# Mutational analysis of a nanobody interface with a response regulatory domain

The nanobody covered a largely helical surface of a response regulatory domain-containing protein from Eubacteriales, where two helical stretches and an adjoining loop presented a mixture of aliphatic and polar side chains. All structures and effects described here were computed, and none rested on a binding measurement.

Target sequence: MRRIVLDAQYSVMTSALTMALKHGRPDFQVQNAGPKTKDIVKLCRSCRADVLLLEVCPHPPRTLQDRLLLANDLRDVCPHCKTVLLVDEAEYPELATAVCLAKKDHIVDDFVYASVSPAYLSAMMDTL

Starting nanobody: EVQLVESGGGLVQAGGSLRLSCVASGITLDNNAMAWYRQPPGNERDWVATIFVGGTIYADSVKGRFTVSRDNAKNTLYLQMNSLEPEDTATYYCWDYTNLIWGQGTLVTVSS

Structure prediction before any mutation:
């Protein structure tokens, strides 16, 4: 069983991500967070989240800067929680490059593109 | 208009020290996550170090020798490089994760 907290900009995206995460893995516990960093950190701590999945876009409060600050805060409070960024590489190719750099810099644990298959996403969540 | 400009590079003997500066104009560095990268001649850019509000992380090859700092009043990011080795020869770039921009680069040459 994996405990996953996610935050995405639109409810249709959170629903799609929840469905994709539970594809073949109905045992995953998925909770949606709001956009506020302190609320996300509190939720991760209270549910003992294994993975935090965060959509990144060019606009506050979900910019790359916002998410990197959040990942840094989480490191202190929930050191076992892995942080994964999700980015729409087709819509925001420059942002996707920066997300890749953030993974290479060890600021976040991994990333996925919005084009990711449900099976790949579930497998990644299980192996982090 | 909006740019990052590195300076402080040059020729230095092995074992020596240099301090690089990255000055921002048209933007404010503030608490942005910032990084230093380097590109050895004929090679890809390699990560050197990243600084956030909460701390700094370094590539293994530079730990203990390089230090990143910033001065927000001067809108400047610094890289202090000590105990330089010929393998540190590269063009050094700064990177701003918030504004998604690279600096122009400053060349460091370490001779034996």
């Amino acid at each position: 069983m994996r405990r996953i907290v996610l935050d995405a900009q639109y409810s249709v995206m959170t629903s799609a991500l929840t469905m994709a995460l539970k594809h073949g893995r109905p045992d995953f516990q998925v909770q949606n967070a709001g956009p506020k960093t302190k609320d996300i950190v509190k939720l991760c701590r209270s549910c003992r989240a294994d993975v935090l999945l965060l959509e990144v876009c060019p606009h506050p409060p979900r910019t790359l800067q916002d998410r990197l600050l959040l990942a840094n805060d989480l490191r202190d409070v929930c050191p076992h929680c892995k942080t994964v960024l999700l980015v729409d590489e087709a819509e925001y190719p420059e942002l996707a490059t920066a997300v890749c750099l953030a993974k290479k810099d060890h600021i976040v644990d991994d990333f996925v593109y919005a084009s990711v298959s449900p099976a790949y996403l579930s497998a990644m969540m299980d192996t982090l | 208009e909006v740019q990052l400009v590195e300076s402080g590079g040059g020729l230095v003997q092995a074992g020596g020290s240099l301090r690089l500066s990255c000055v921002a104009s048209g933007i404010t560095l503030d608490n942005n996550a910032m990084a230093w990268y380097r590109q050895p001649p004929g090679n890809e850019r390699d990560w050197v170090a990243t600084i956030f509000v909460g701390g700094t992380i370094y590539a293994d090859s530079v730990k203990g020798r390089f230090t990143v700092s910033r001065d927000n009043a001067k809108n400047t990011l610094y890289l202090q490089m000590n105990s330089l080795e010929p393998e540190d020869t590269a063009t050094y770039y700064c990177w701003d994760y918030t504004n998604l921009i690279w600096g122009q680069g400053t060349l460091v040459t370490v001779s034996s």

Residues were numbered sequentially along each chain, not by an antibody scheme. In the starting model, CDR1 met target Q65, while CDR2 lay against target L69, N72 and D105 to I107. CDR3 reached from target Q65 and L68 across to the stretch from L95 to I107, and framework residues added contacts with target L101, D105 and H106. Each round mutated the current lead, the best design up to that point, and was compared with it.

## 1. F52S/I57K

The F52S/I57K variant was expected to be a weaker binder than the starting design. In CDR2, F52 had rested against target N72 and I107, and I57 against target H106. The variant could not be placed reliably, so its contacts were unknown. Loss of hydrophobic packing was a plausible cause, although the two mutations could not be separated.

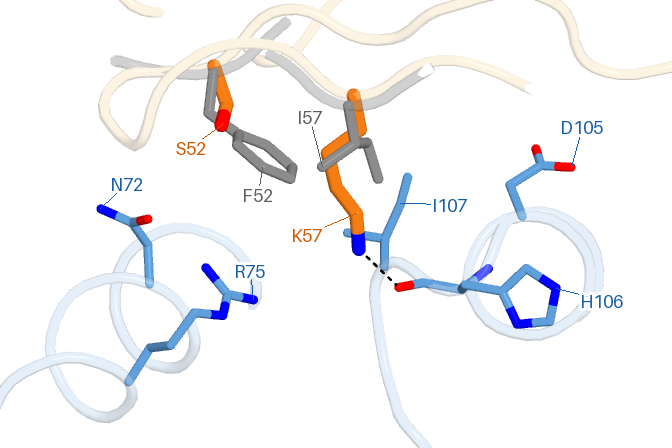
Binder mutations F52S and I57K beside target N72, R75, D105, H106 and I107, with old side chains in gray, new ones in orange and target residues in blue. The close-ups each come from a single predicted structure, whose polar contacts are dashed; a bond that most other predictions lack is treated as absent in the text.

## 2. T98N/L100M

With T98N/L100M in CDR3, the nanobody was expected to be a comparable binder, and the starting design was retained. Binder T98 had packed against and hydrogen-bonded to target Q65, which N98 only grazed. The longer M100 extended the contact with target L95 to E94 and A98. The loss and gain may have cancelled, or both may have mattered little.

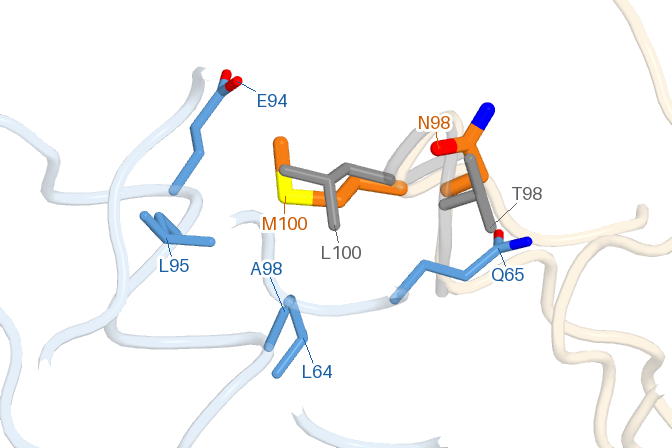
Binder mutations T98N and L100M with target L64, Q65, E94, L95 and A98.

## 3. F52G/Y97F

A weaker binder was expected from F52G/Y97F, and the pair was discarded. In CDR3, Y97 had sat among target L68, L101, A102 and I107, hydrogen-bonding to target D105 and the backbone of L101 and A102. No dependable arrangement emerged for the variant. Phenylalanine lacked the tyrosine hydroxyl and glycine removed the F52 ring, so either could have been responsible.

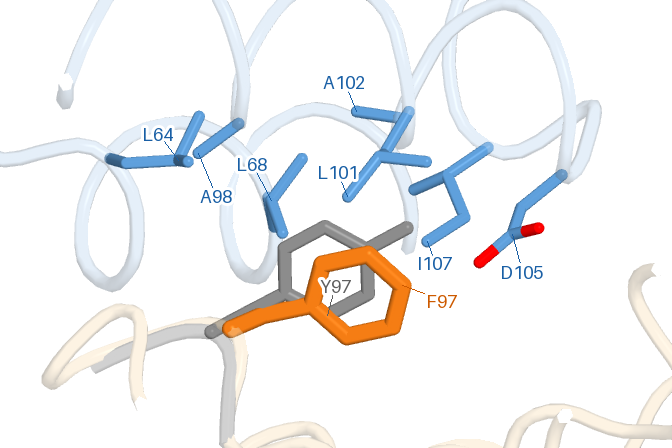
Binder mutation Y97F, overlaid on the earlier pose, among target L68, L101, A102, D105 and I107.

## 4. A33H/Y97I

A33H/Y97I was also expected to give a weaker binder and was not kept. In CDR1, A33 had made a backbone hydrogen bond to target Q65. The new contacts were uncertain, but isoleucine could reproduce neither the reach nor the hydroxyl of binder Y97, and histidine may have fitted poorly beside target Q65.

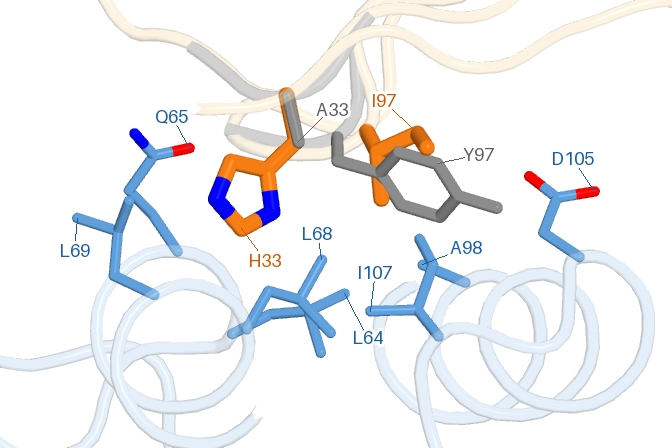
Binder mutations A33H and Y97I, overlaid on the earlier pose, near target Q65, L68, L69, D105 and I107.

## 5. G54E/Y97N

The design carrying G54E/Y97N was expected to be a weaker binder, leaving the current lead unchanged. G54 in CDR2 had only brushed target N72, and the variant's position on the target was unresolved. Asparagine was probably too short and polar to replace binder Y97 among aliphatic side chains, though the added glutamate may have contributed.

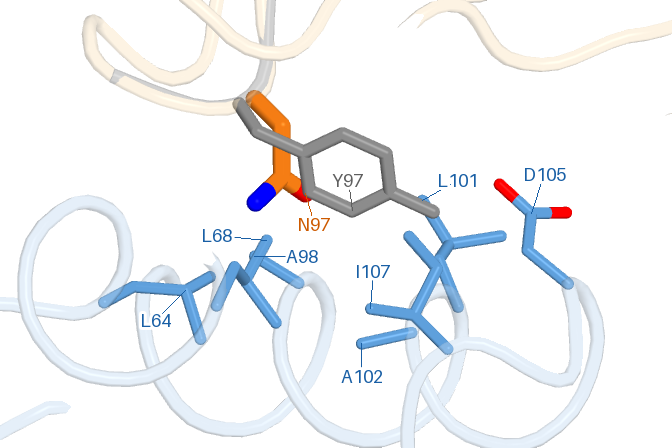
Binder mutation Y97N, overlaid on the earlier pose, with target L68, L101, A102, D105 and I107.

## 6. A35G/V53P

For A35G/V53P, the expectation was a weaker binder, and the starting design stood. A35 in CDR1 had lightly touched target D105, while V53 in CDR2 had packed against target L69. Glycine and proline both alter backbone flexibility, but without a reliable model of the complex the cause remained open.

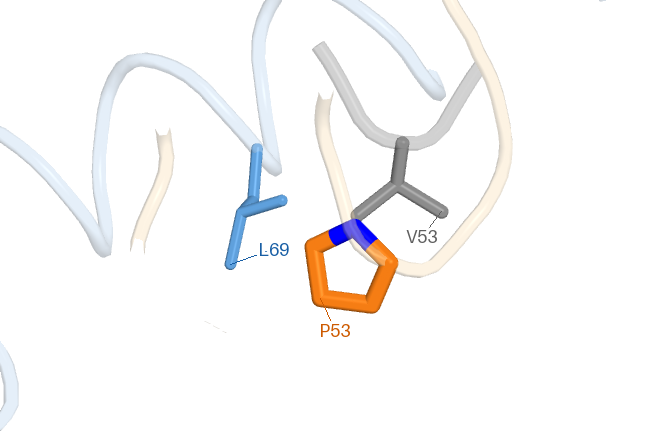
Binder mutation V53P beside target L69.

## 7. V53P/T98K

V53P/T98K was expected to be a much stronger binder and became the current lead. Binder P53 preserved the packing against target L69, and K98 lay against target Q65 without the hydrogen bond that threonine had made. Binder F52 also gained contact with target L68.

These modest changes did not readily explain so large an effect. Proline may have steadied CDR2, but neither mutation was tested alone. Its presence here suggested that A35G had been the liability in round 6, or that K98 outweighed a cost of proline.

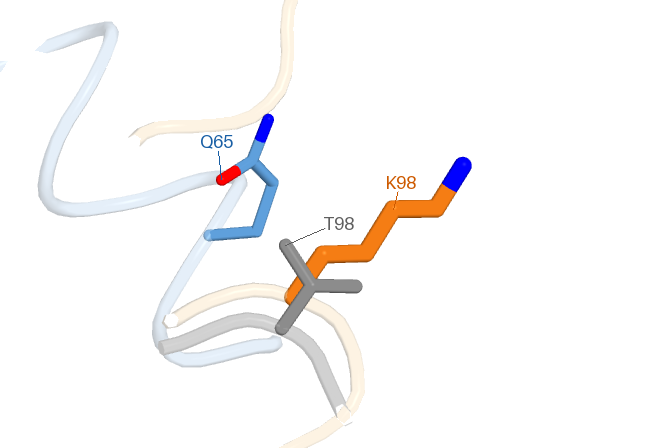
Binder mutation T98K beside target Q65.

## 8. A33S/A35Y

Introducing A33S/A35Y into CDR1 gave what was expected to be a much weaker binder, which was set aside. In the current lead, A33 made its backbone hydrogen bond to target Q65, and A35 had no persistent target contact. The variant could not be positioned with confidence. A bulky tyrosine may have crowded the interface near target D105, although an effect of serine could not be excluded.

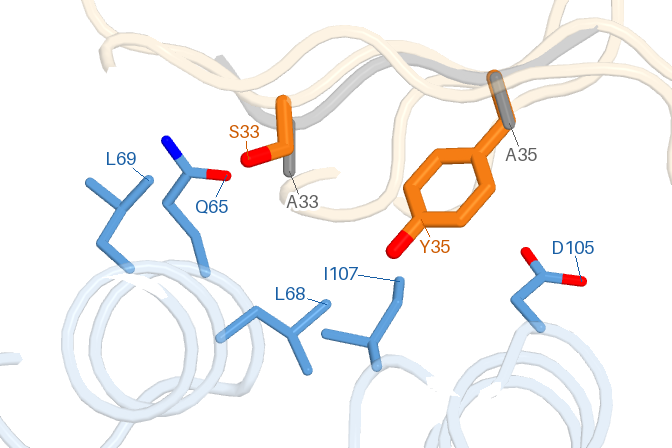
Binder mutations A33S and A35Y, overlaid on the earlier pose, near target Q65, L68, L69, D105 and I107.

## 9. A33I

The single mutation A33I was expected to make a stronger binder and was carried forward. Binder I33 kept the backbone hydrogen bond to target Q65 and added packing against target Q65, L68 and L69, while binder F52 lost its contact with L68. The larger aliphatic side chain apparently covered a leucine-rich patch beyond the reach of alanine.

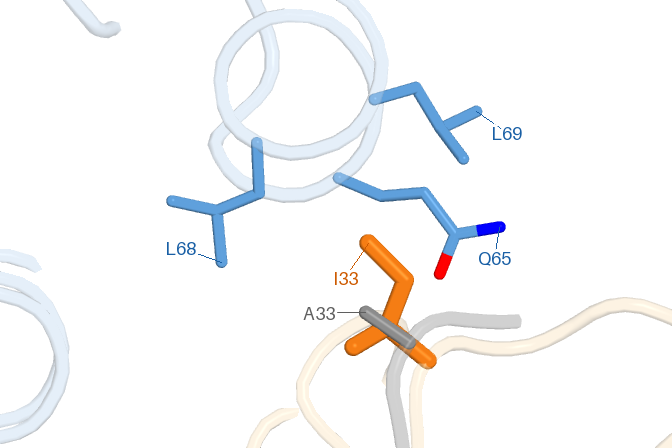
Binder mutation A33I with target Q65, L68 and L69.

## 10. F52E/L100I

A much weaker binder was expected from F52E/L100I, and neither mutation was retained. Binder E52 still met target N72 and formed a salt bridge with target R75, but lost the packing against I107. Binder residue 100 shifted from target L95 to A98, and a backbone hydrogen bond between binder R45 and target K104 disappeared. The new charge pair seemed insufficient to offset these losses.

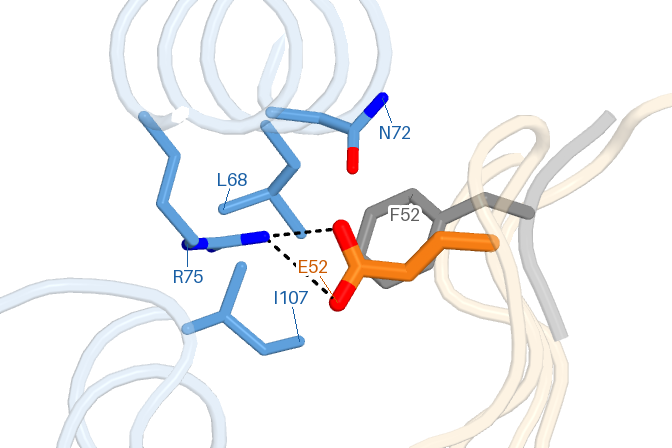
Binder mutation F52E with target L68, N72, R75 and I107.

## 11. N31T/G55S

With N31T/G55S, the nanobody was expected to be a stronger binder, and it replaced the current lead. In CDR1, N31 had by this stage only skimmed target Q65, whereas T31 restored the backbone hydrogen bond seen at the start. In CDR2, G55 had lacked a stable contact, whereas S55 hydrogen-bonded to target N72. Either bond, or both, could have accounted for the gain.

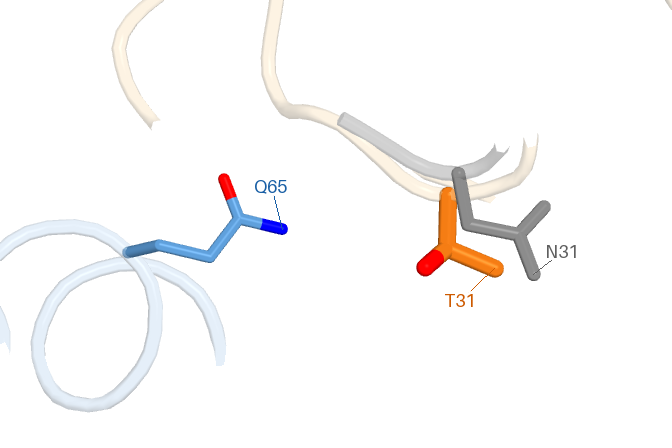
Binder mutation N31T beside target Q65.

## 12. I57L/L100S

The I57L/L100S variant was expected to be a much weaker binder and was dropped. Binder I57 had made glancing contact with target D105 and I107, while L57 leaned against target R75. Binder S100 gave up leucine's packing against target L95 and scarcely reached A98. As in round 10, loss of the L95 contact was a plausible cause, but a second mutation confounded the comparison.

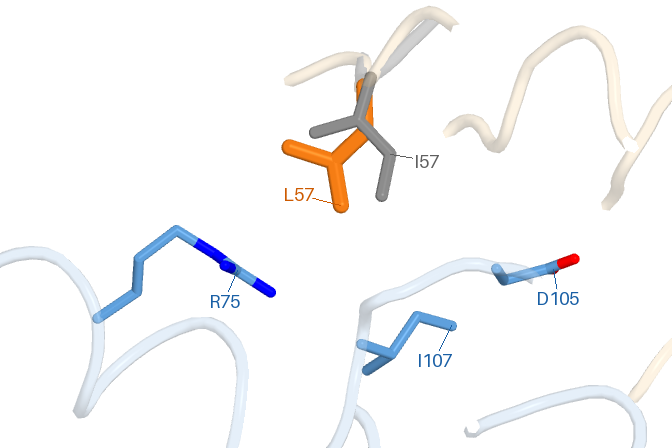
Binder mutation I57L with target R75, D105 and I107.

## 13. S55I

On its own, S55I was expected to produce a weaker binder, so serine stayed. Isoleucine lost the hydrogen bond to target N72 and made only marginal contact in return. This suggested that a small hydroxyl-bearing side chain suited the target amide better than a branched hydrocarbon.

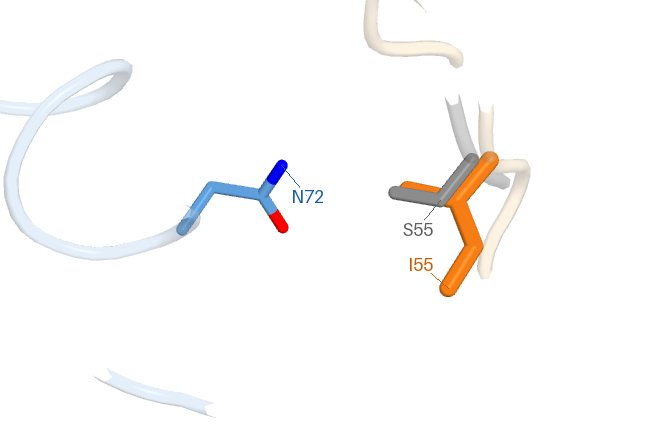
Binder mutation S55I beside target N72.

## 14. I33N/F52I

Combining I33N/F52I was expected to yield a much weaker binder, and the current lead held. Binder N33 kept the backbone hydrogen bond and the packing at target Q65 and L68, but no longer met L69. Binder I52 retained target N72 and lost I107. Both mutations thus withdrew hydrophobic contact, and their separate costs were unknown.

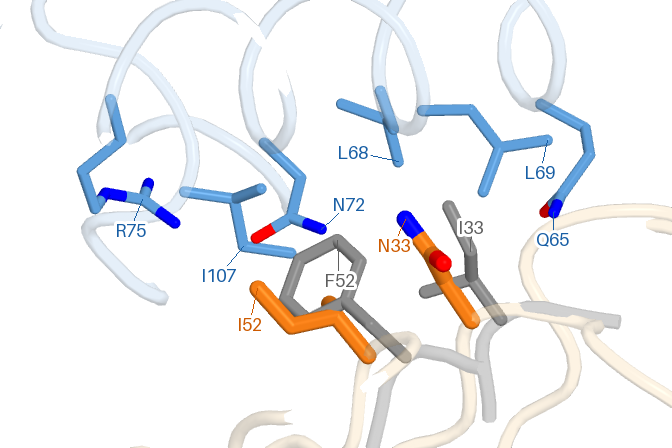
Binder mutations I33N and F52I with target Q65, L68, L69, N72, R75 and I107.

## 15. Y97D

The Y97D variant was expected to be a much weaker binder and was rejected. Binder Y97 had been enclosed by target L64, L68, L101, A102, D105 and I107, with its hydrogen bonds intact. No trustworthy placement was found for the variant, but aspartate presumably left this pocket underfilled and brought a negative charge near target D105. This round isolated the importance of binder position 97.

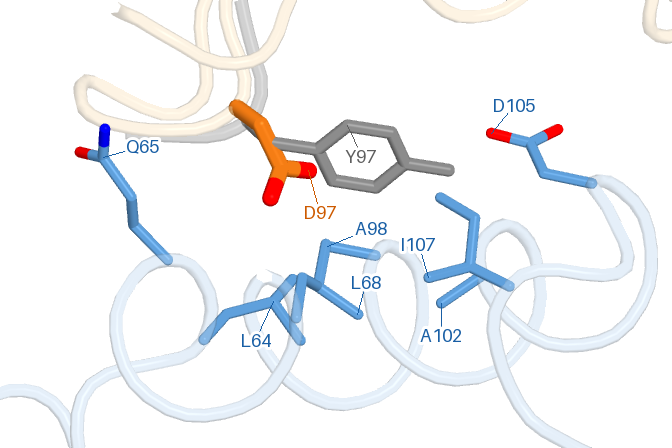
Binder mutation Y97D among target L64, L68, A102, D105 and I107.

## 16. S55P/Y97I

For S55P/Y97I, a much weaker binder was expected, and the pair was not adopted. Binder P55 lost the hydrogen bond to target N72, while I97 reached only target L64 and L68 and made none of tyrosine's hydrogen bonds. Elsewhere, binder W47 lost target H106, and binder T50 lost its bond to target D105. New packing of T50 against target I107 and binder F52 against target L68 evidently did not compensate.

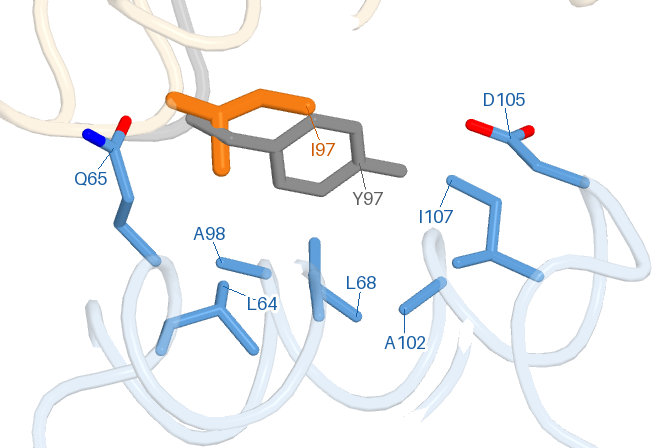
Binder mutation Y97I among target L64, L68, A102, D105 and I107.

## The final design and the target's preferences

The best design was that of round 11, carrying N31T/A33I/V53P/G55S/T98K. It was expected to be a much stronger binder than the starting nanobody, and its interface was modelled with confidence.

Final nanobody: EVQLVESGGGLVQAGGSLRLSCVASGITLDTNIMAWYRQPPGNERDWVATIFPGSTIYADSVKGRFTVSRDNAKNTLYLQMNSLEPEDTATYYCWDYKNLIWGQGTLVTVSS

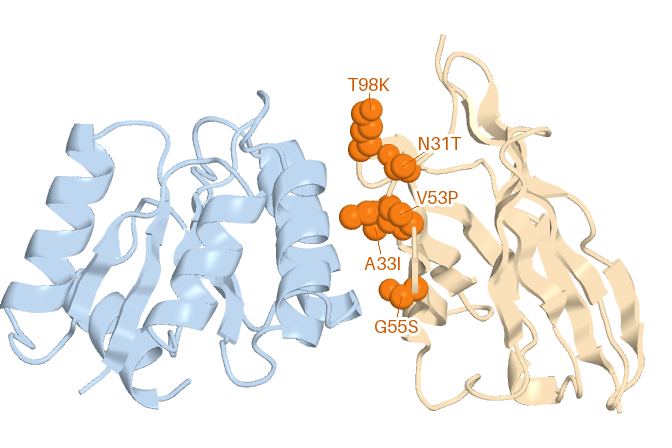
The whole final complex, with the target in pale blue, the binder in pale orange and side chains that differ from the start as orange spheres.

The predictions favored a tyrosine at binder position 97, where it combined aromatic packing with hydrogen bonds to target D105 and the nearby backbone. Every variant that replaced it fared worse, although only aspartate was tested alone. Around it, binder Y37, W47, T50, W95 and W102 covered target A98, L101, D105 and H106, but these residues were never varied.

Along the other helical stretch, the models preferred an aliphatic isoleucine at binder position 33 against target L68 and L69, and a small hydrogen-bonding serine at 55 against target N72. Both were supported by single mutations. Paired mutations pointed less directly to an aromatic ring at binder position 52, spanning target N72 and I107, and to leucine or perhaps methionine at 100, reaching target L95. Binder T31, P53 and K98 belonged to favorable pairs without earning individual credit.

The predictions argued against short or charged replacements for binder Y97 and a bulky hydrophobic residue at 55. More tentatively, they disfavored replacing binder A35 or I57, or giving up hydrophobic contact with target L69, L95 or I107, even where a salt bridge was gained.